User: The target is a macro domain-containing protein from Anaerolineaceae: MSQCIRSTNLSPQASLEICQGDITLEAVDAVVNAANAHLIHGGGVAAAIARRAGLPLDKESREWVQQHGPVTHTAPALTSAGAMPARYVIHAVGPIWGEGSEEPRLAETIHAVLALASQNGFASLAFPAISTGIYGFPKQLAAPIFFNTIQSYFTAEPESSIKLVRIVLYDQATLDAFLGEFDRWTANR

The starting nanobody, numbered sequentially, is: EVQLVESGGGLVQPGGSLRLSCAASGYTFDTGMAGWYRQAPGKGREFVAAIDWYGITEYADSVKGRFTISRDNSKNTVYLQMNSLRAEDTAVYYCAADKGPLLEEVYWGQGTQVTVSS

In silico complex, binder last:
């Protein structure tokens, strides 16, 4: 179970929390996976999710790509969460740093996840720090994109089913970066 | 102590090829993601390629079709085969390896210089 350290309201009905913990243990409607386009979960957060969820997640991942082709920034995939406490996993493919247009693509990725979650009537959602691992997105740049995109979503979609958005971070360095940027973000809005 | 040691850099003509190697000690490449980054003078460090536990690869658009990342688990070594090199590929190339699942930090090597010039 994660420990939530910062919180703010996104709307009268929805909140954002910044939490420290293991995202694979979140008891939410959907956990977001930092996936590759082929949904072959061989490292980072994706490997942790696949290991906890077990064979159903890997099987459903392969079936999804077989039916729809590779995942894009704007069309995340949905699978069951297998043995995880979450009900579903939303597999999002974030940008690779150095490709160009990384900042708008990260925003597109986060938005598409929120849209898919809302379309499925989910009330709670947990994100990792997409793209900030080996894909190289600088953590201090990624954090405000999460915050701005999430807030903008709820401003545009007041009827969304989503009541809780968590950003769940395991390592202290990533957590410290997100908390620092969160405090800056809240002071300036 | 984890150490990543790059080798294989050097001076090469445009259109030429180089193969970079990254040997690890204190880390086993078949348990996580590994990759290559590069940093040209006056620029930020940028992603080049990555390979995961299953051998699935990702490439920056600028190198797709020219560079190939691979792994030899028996030698605990990751490679970057660089073909059709261009002046803009000139950079210090760094090996990187994830510190583990759930962690968003990486180990870095010291880097190897690749220079592409006439």

Reply: Every structure and effect described here comes from computer prediction, not measurement.

User: What happens if the binder changes tyrosine 54 to aspartate, leucine 102 to isoleucine and glutamate 104 to arginine?

Reply: This mutant ranks far lower, so the starting sequence remains the working design. There, Tyr54 in CDR2 lies against target Ile40, His41 and Gly42. In CDR3, Leu102 meets target Asp22, Ala48 and Tyr170, while Glu104 hydrogen-bonds to the backbone of target Gly133. The mutant has no reliable predicted placement, and no single replacement can be blamed.

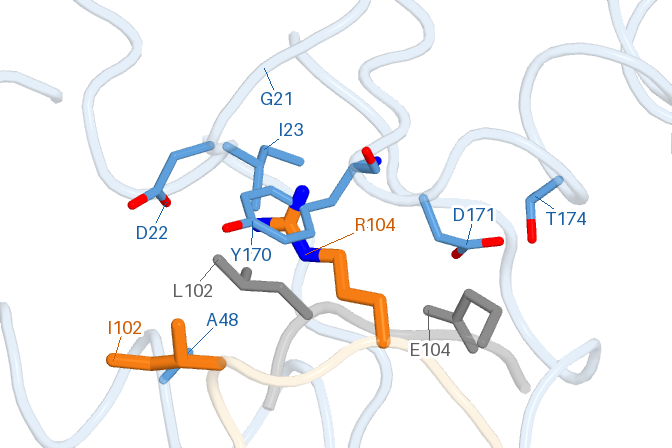
Glutamate 104 to arginine and leucine 102 to isoleucine, overlaid on the earlier pose near target Asp22, Tyr170 and Asp171, with old side chains gray, new ones orange and target residues blue. In every panel, a dashed line is a polar contact in that particular model; a bond that most other predictions lack is treated as absent in the text.

User: And tyrosine 54 to tryptophan, leucine 102 to lysine and glutamate 104 to lysine?

Reply: Predicted binding weakens sharply, again without a dependable pose. Both mutants make binder position 104 positive, which may be unwelcome near target Lys139, though the accompanying replacements could equally be responsible.

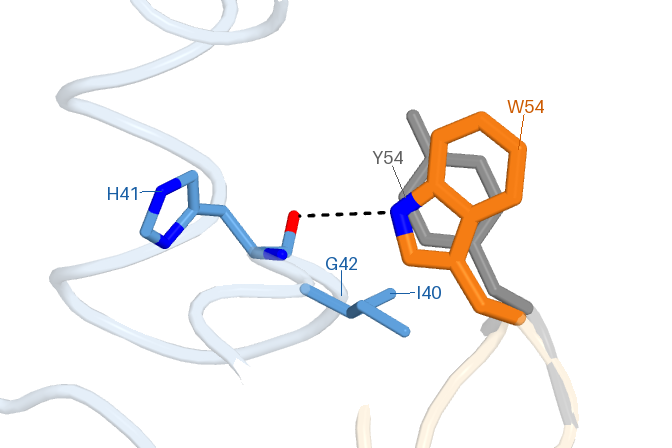
Tyrosine 54 to tryptophan beside target Ile40, His41 and Gly42.

User: What about valine 106 to tryptophan alone?

Reply: It ranks much lower. Val106 in CDR3 rests against target Ile134, and the new contacts are too uncertain to describe. The large, rigid indole probably does not fit there.

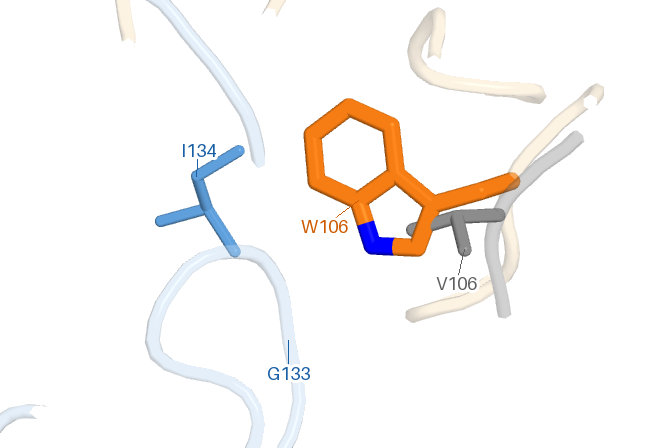
Valine 106 to tryptophan near target Gly133 and Ile134.

User: How do aspartate 52 to leucine and alanine 96 to phenylalanine fare?

Reply: The pair is predicted to weaken binding greatly. Asp52 in CDR2 sits against target Gly42, and Ala96 in CDR3 just grazes target Ile134. Lost polarity or added bulk could be at fault, but the mutant's position is unresolved.

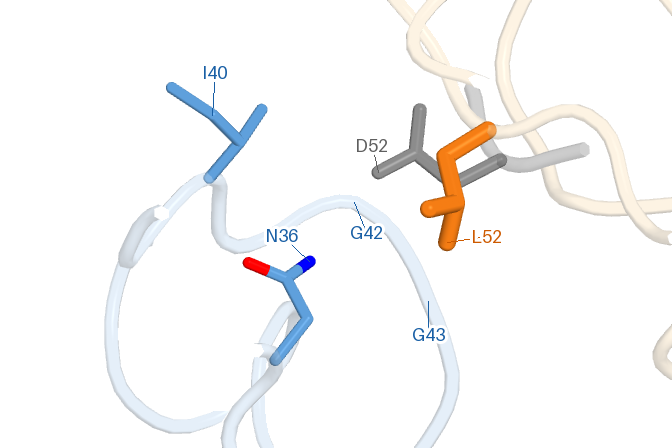
Aspartate 52 to leucine near target Asn36, Gly42 and Gly43.

User: What does aspartate 98 to threonine do?

Reply: It ranks lower, with no trustworthy pose. Asp98 in CDR3 hydrogen-bonds to the backbone of target Gly44. A carboxylate is a good acceptor for backbone amides, and neutral, branched threonine may be a poor substitute.

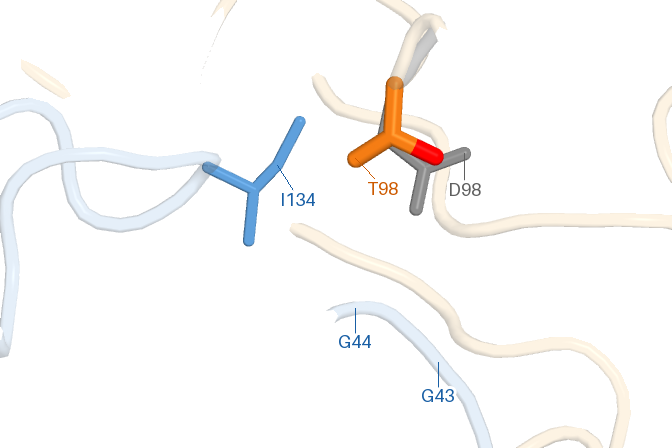
Aspartate 98 to threonine near target Gly43, Gly44 and Ile134.

User: And proline 101 to tyrosine?

Reply: The ranking is essentially unchanged, and proline stays. Pro101 in CDR3 only brushes target Gly44, Ala48 and Arg51. Tyrosine hydrogen-bonds to target Asp22 and Arg52 and lies against Ala48 and Tyr170, while binder Leu102 gains contact with target Val45. These additions bring no clear benefit, perhaps because the loop loses proline's rigidity.

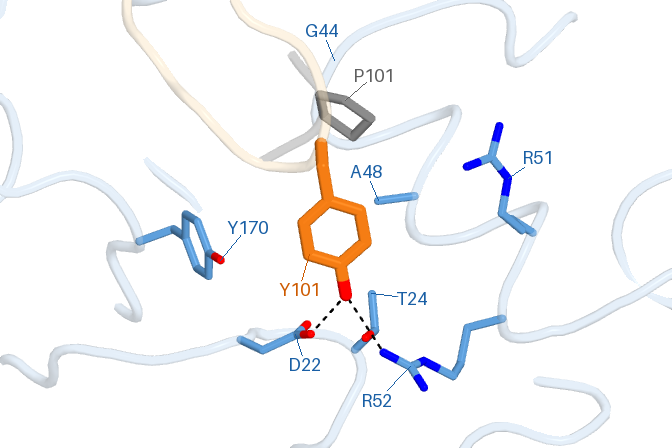
Proline 101 to tyrosine among target Asp22, Ala48, Arg52 and Tyr170.

User: What about tyrosine 54 to histidine with aspartate 98 to glycine?

Reply: The mutant falls far down the ranking and cannot be placed with confidence. Glycine removes the side chain that bonds to target Gly44, and histidine offers a smaller ring to target Ile40, His41 and Gly42. Either could matter.

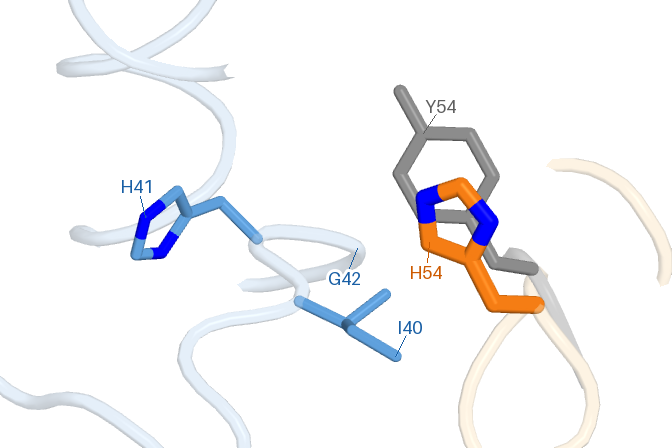
Tyrosine 54 to histidine beside target Ile40, His41 and Gly42.

User: How does valine 106 to tyrosine fare?

Reply: It is predicted to weaken binding severely, leaving the pose uncertain. Together with the tryptophan result, this suggests that the space by target Ile134 does not suit large aromatic rings.

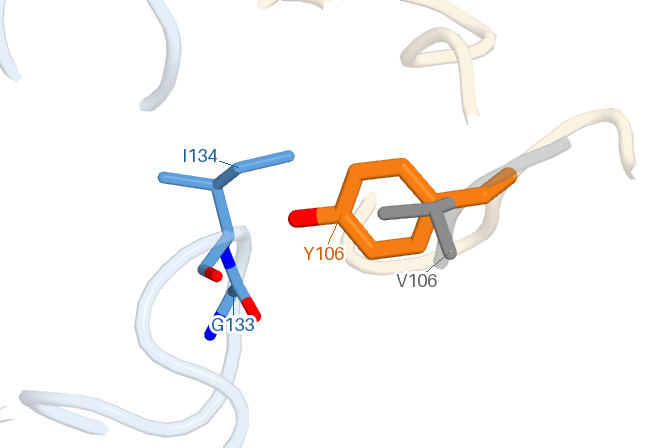
Valine 106 to tyrosine near target Gly133 and Ile134.

User: And aspartate 52 to tyrosine with tyrosine 54 to phenylalanine?

Reply: This ranks lower. Both original residues touch target Gly42, where a ring at binder position 52 might crowd the backbone. Without a reliable pose, that cannot be separated from losing Tyr54's hydroxyl.

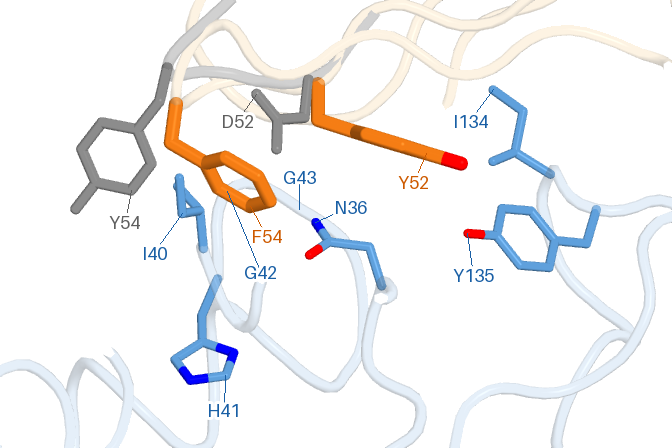
Aspartate 52 to tyrosine and tyrosine 54 to phenylalanine, overlaid on the earlier pose near target Ile40, His41 and Gly42.

User: What does isoleucine 56 to tyrosine do?

Reply: It ranks higher and becomes the working design. Ile56 in CDR2 touches only target Ile40. Tyrosine keeps that contact, extends to target Asn36 and His38, and hydrogen-bonds to His38. A broad ring with a polar tip seems to suit this partly polar patch. Elsewhere, binder Glu58 gains a hydrogen bond to target Tyr135, while binder Val106 loosens from target Ile134.

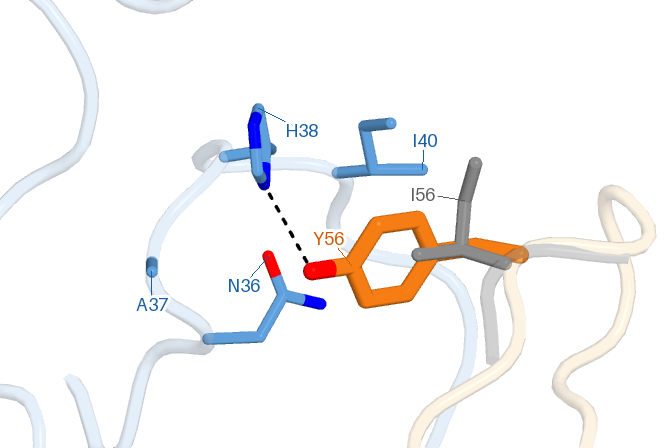
Isoleucine 56 to tyrosine beside target Asn36, His38 and Ile40.

User: What about leucine 103 to valine, glutamate 104 to aspartate and glutamate 105 to aspartate?

Reply: Together they are predicted to strengthen binding, and all are carried forward. Val103 keeps leucine's contact with target Tyr170 and also meets Asp171. Asp104 loses the bond to target Gly133, retains backbone hydrogen bonds to target Lys139 and Asp171, and touches Thr174. Glu105 lay against target Ala173 and near the like-charged Asp171, whereas the shorter Asp105 makes only glancing contact. That may ease repulsion, but Asp104 now sits near target Asp171 itself, so the source of the gain is unclear.

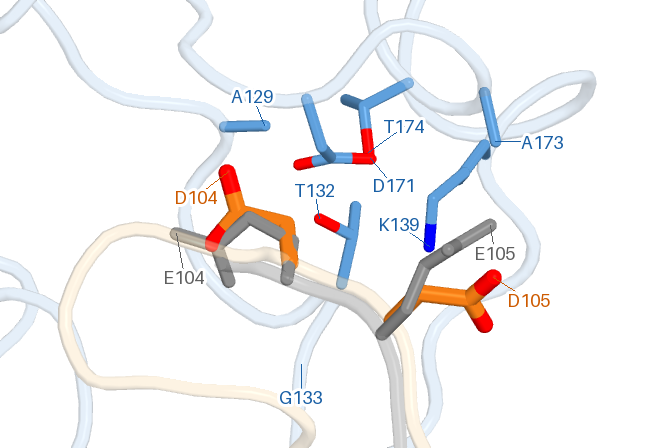
Glutamate 104 to aspartate and glutamate 105 to aspartate near target Lys139, Asp171 and Thr174.

User: And tyrosine 56 to isoleucine with aspartate 98 to histidine?

Reply: The ranking drops steeply. Ile56 retains target Ile40 but gives up Asn36 and His38. Asp98, by now only skimming target Gly44, becomes a histidine that touches target Ile134 and bonds to its backbone. Binder Asp105 also approaches the like-charged target Asp171. Losing tyrosine probably explains part of the drop.

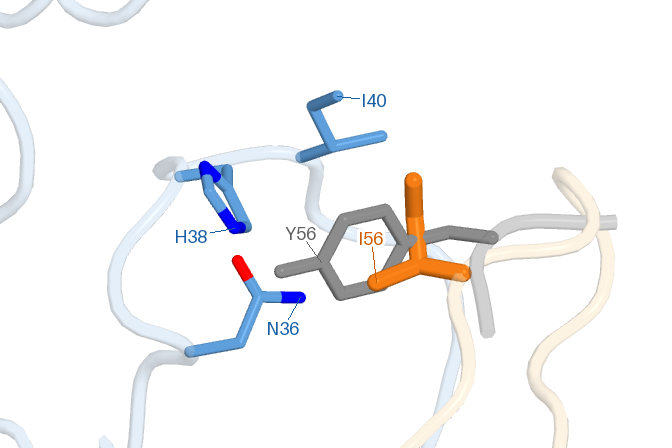
Tyrosine 56 to isoleucine beside target Asn36, His38 and Ile40.

User: How about aspartate 52 to threonine with tyrosine 54 to histidine?

Reply: Predicted binding weakens. Thr52 still touches target Gly42 but lacks the hydrogen bond Asp52 makes to its backbone in the working design. His54 keeps target Ile40 and His41 but misses Gly42, and binder Met33 loses target Gly43. A looser hold on this glycine-rich loop may outweigh a new backbone bond between binder Leu102 and target Gly44.

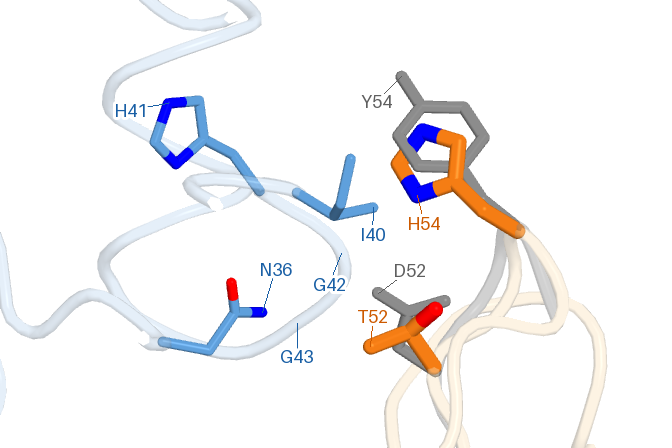
Tyrosine 54 to histidine and aspartate 52 to threonine near target Ile40, His41 and Gly42.

User: What happens with tyrosine 56 to methionine, leucine 102 to valine and valine 103 to threonine?

Reply: This mutant ranks far lower. Met56 reaches only target Ile40. Val102 keeps leucine's partners, while Thr103 trades close contact with target Tyr170 and Asp171 for a hydrogen bond to Asp171. Lost ring and nonpolar contacts may both count, despite new contacts from binder residues 104 to 106.

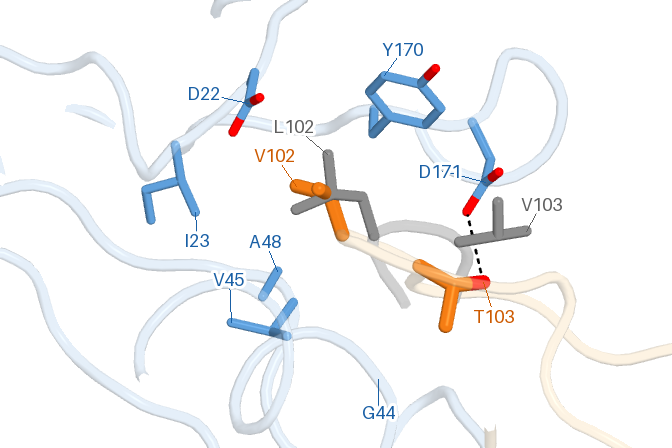
Leucine 102 to valine and valine 103 to threonine near target Asp22, Ala48, Tyr170 and Asp171.

User: And tyrosine 56 to lysine with alanine 96 to threonine?

Reply: It ranks lower. Lys56 lies along target His38 and Ile40, but the hydrogen bond and the contact with target Asn36 disappear. Thr96 just reaches target Ile134, where alanine has no consistent contact. A flexible chain seems a poor stand-in for the ring, though threonine may contribute.

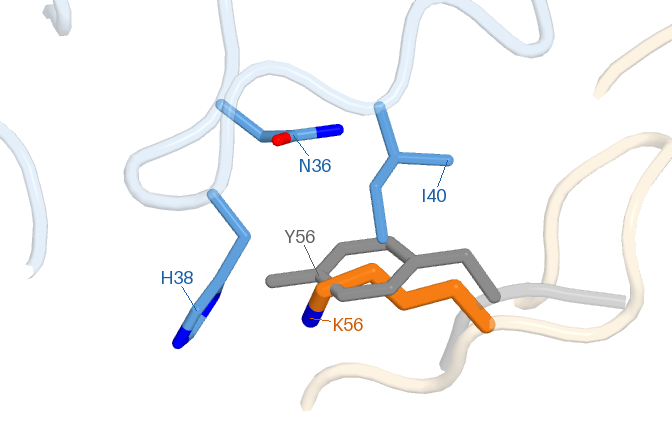
Tyrosine 56 to lysine beside target Asn36, His38 and Ile40.

User: What about methionine 33 to glutamine with valine 106 to leucine?

Reply: The pair is predicted to strengthen binding and joins the working design. Gln33 in CDR1 keeps methionine's contacts with target Gly43 and Ile134, and its amide may suit the exposed backbone. Leu106 settles against target Gly133, whereas valine only grazed Ile134, so it may add reach without an aromatic ring's bulk. Binder Trp53 loses some contact with target Gly42. Neither replacement can be credited alone.

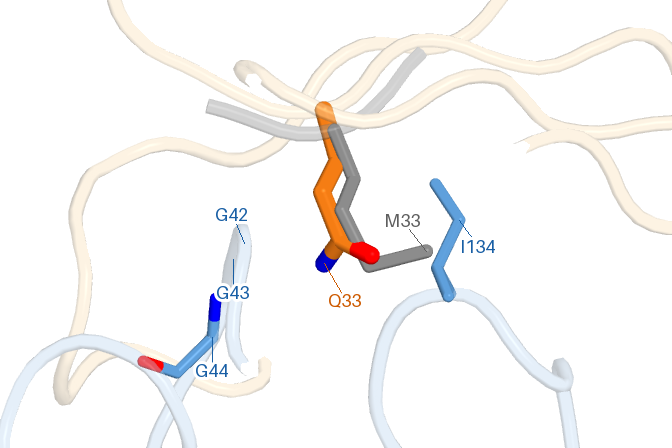
Methionine 33 to glutamine near target Gly43 and Ile134.

User: And alanine 34 to serine?

Reply: The ranking hardly moves, so alanine stays. Either side chain at this CDR1 position only brushes target Ile134. Binder Trp53 gains contact and a hydrogen bond with target Gly42, while binder Phe47 loses its backbone bond to target Trp97, changes that may cancel.

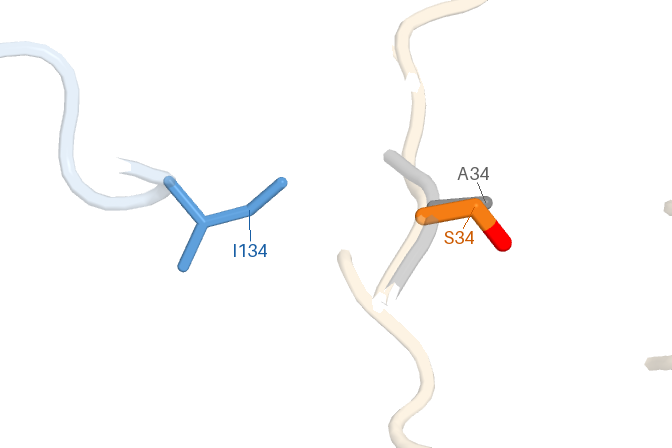
Alanine 34 to serine near target Ile134.

User: How do glycine 35 to tyrosine, aspartate 52 to glutamate and aspartate 105 to glycine fare?

Reply: They rank far lower, with no dependable placement. Binder Gly35 lies just within reach of target Ile134, Asp52 meets target Gly42, and Asp105 is peripheral. Crowding from tyrosine or glutamate is plausible, as is a floppier CDR3, but the causes cannot be separated.

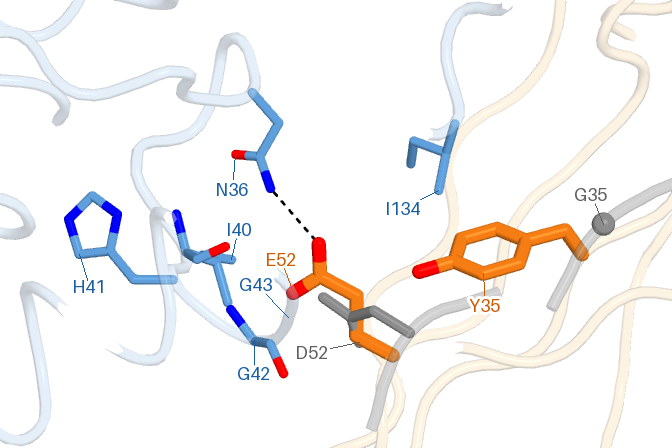
Aspartate 52 to glutamate and glycine 35 to tyrosine near target Gly42, Gly43 and Ile134.

User: Which design ranks highest overall?

Reply: The working design with Gln33, Tyr56, Val103, Asp104, Asp105 and Leu106 ranks far above the start and has a confidently predicted interface: EVQLVESGGGLVQPGGSLRLSCAASGYTFDTGQAGWYRQAPGKGREFVAAIDWYGYTEYADSVKGRFTISRDNSKNTVYLQMNSLRAEDTAVYYCAADKGPLVDDLYWGQGTQVTVSS

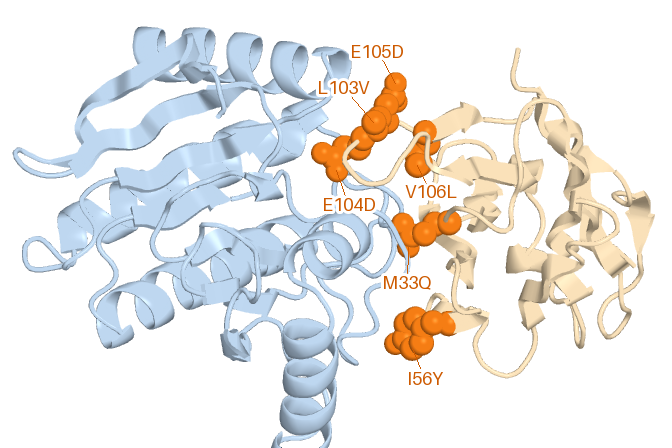
The whole final complex, with the target pale blue, the binder pale orange and side chains that differ from the start as orange spheres.

User: What does this target want from a binder?

Reply: The predictions favor a close fit to its loops, with much hydrogen bonding to backbone. The clearest preference is tyrosine at binder position 56, covering target Asn36, His38 and Ile40. Nearby, binder Asp52, Trp53 and Tyr54 hold the loop around target Gly42. Every mutant altering Asp52 or Tyr54 ranks lower, though neither is changed alone. Binder Gln33 and Tyr37 engage target Ile134, Glu58 bonds to target Tyr135, and Phe47 meets target Ile96 and Trp97.

In CDR3, the predictions favor aspartate at 98, nonpolar Leu102 and Val103 against target Tyr170, short acidic residues at 104 and 105, and a medium aliphatic side chain at 106, with most of that evidence coming from combined replacements. They argue against large aromatics at 106 and, less certainly, positive charge at 104 or bulk at 35, 52 and 96. Extra contacts alone, as tyrosine at 101 shows, need not strengthen predicted binding.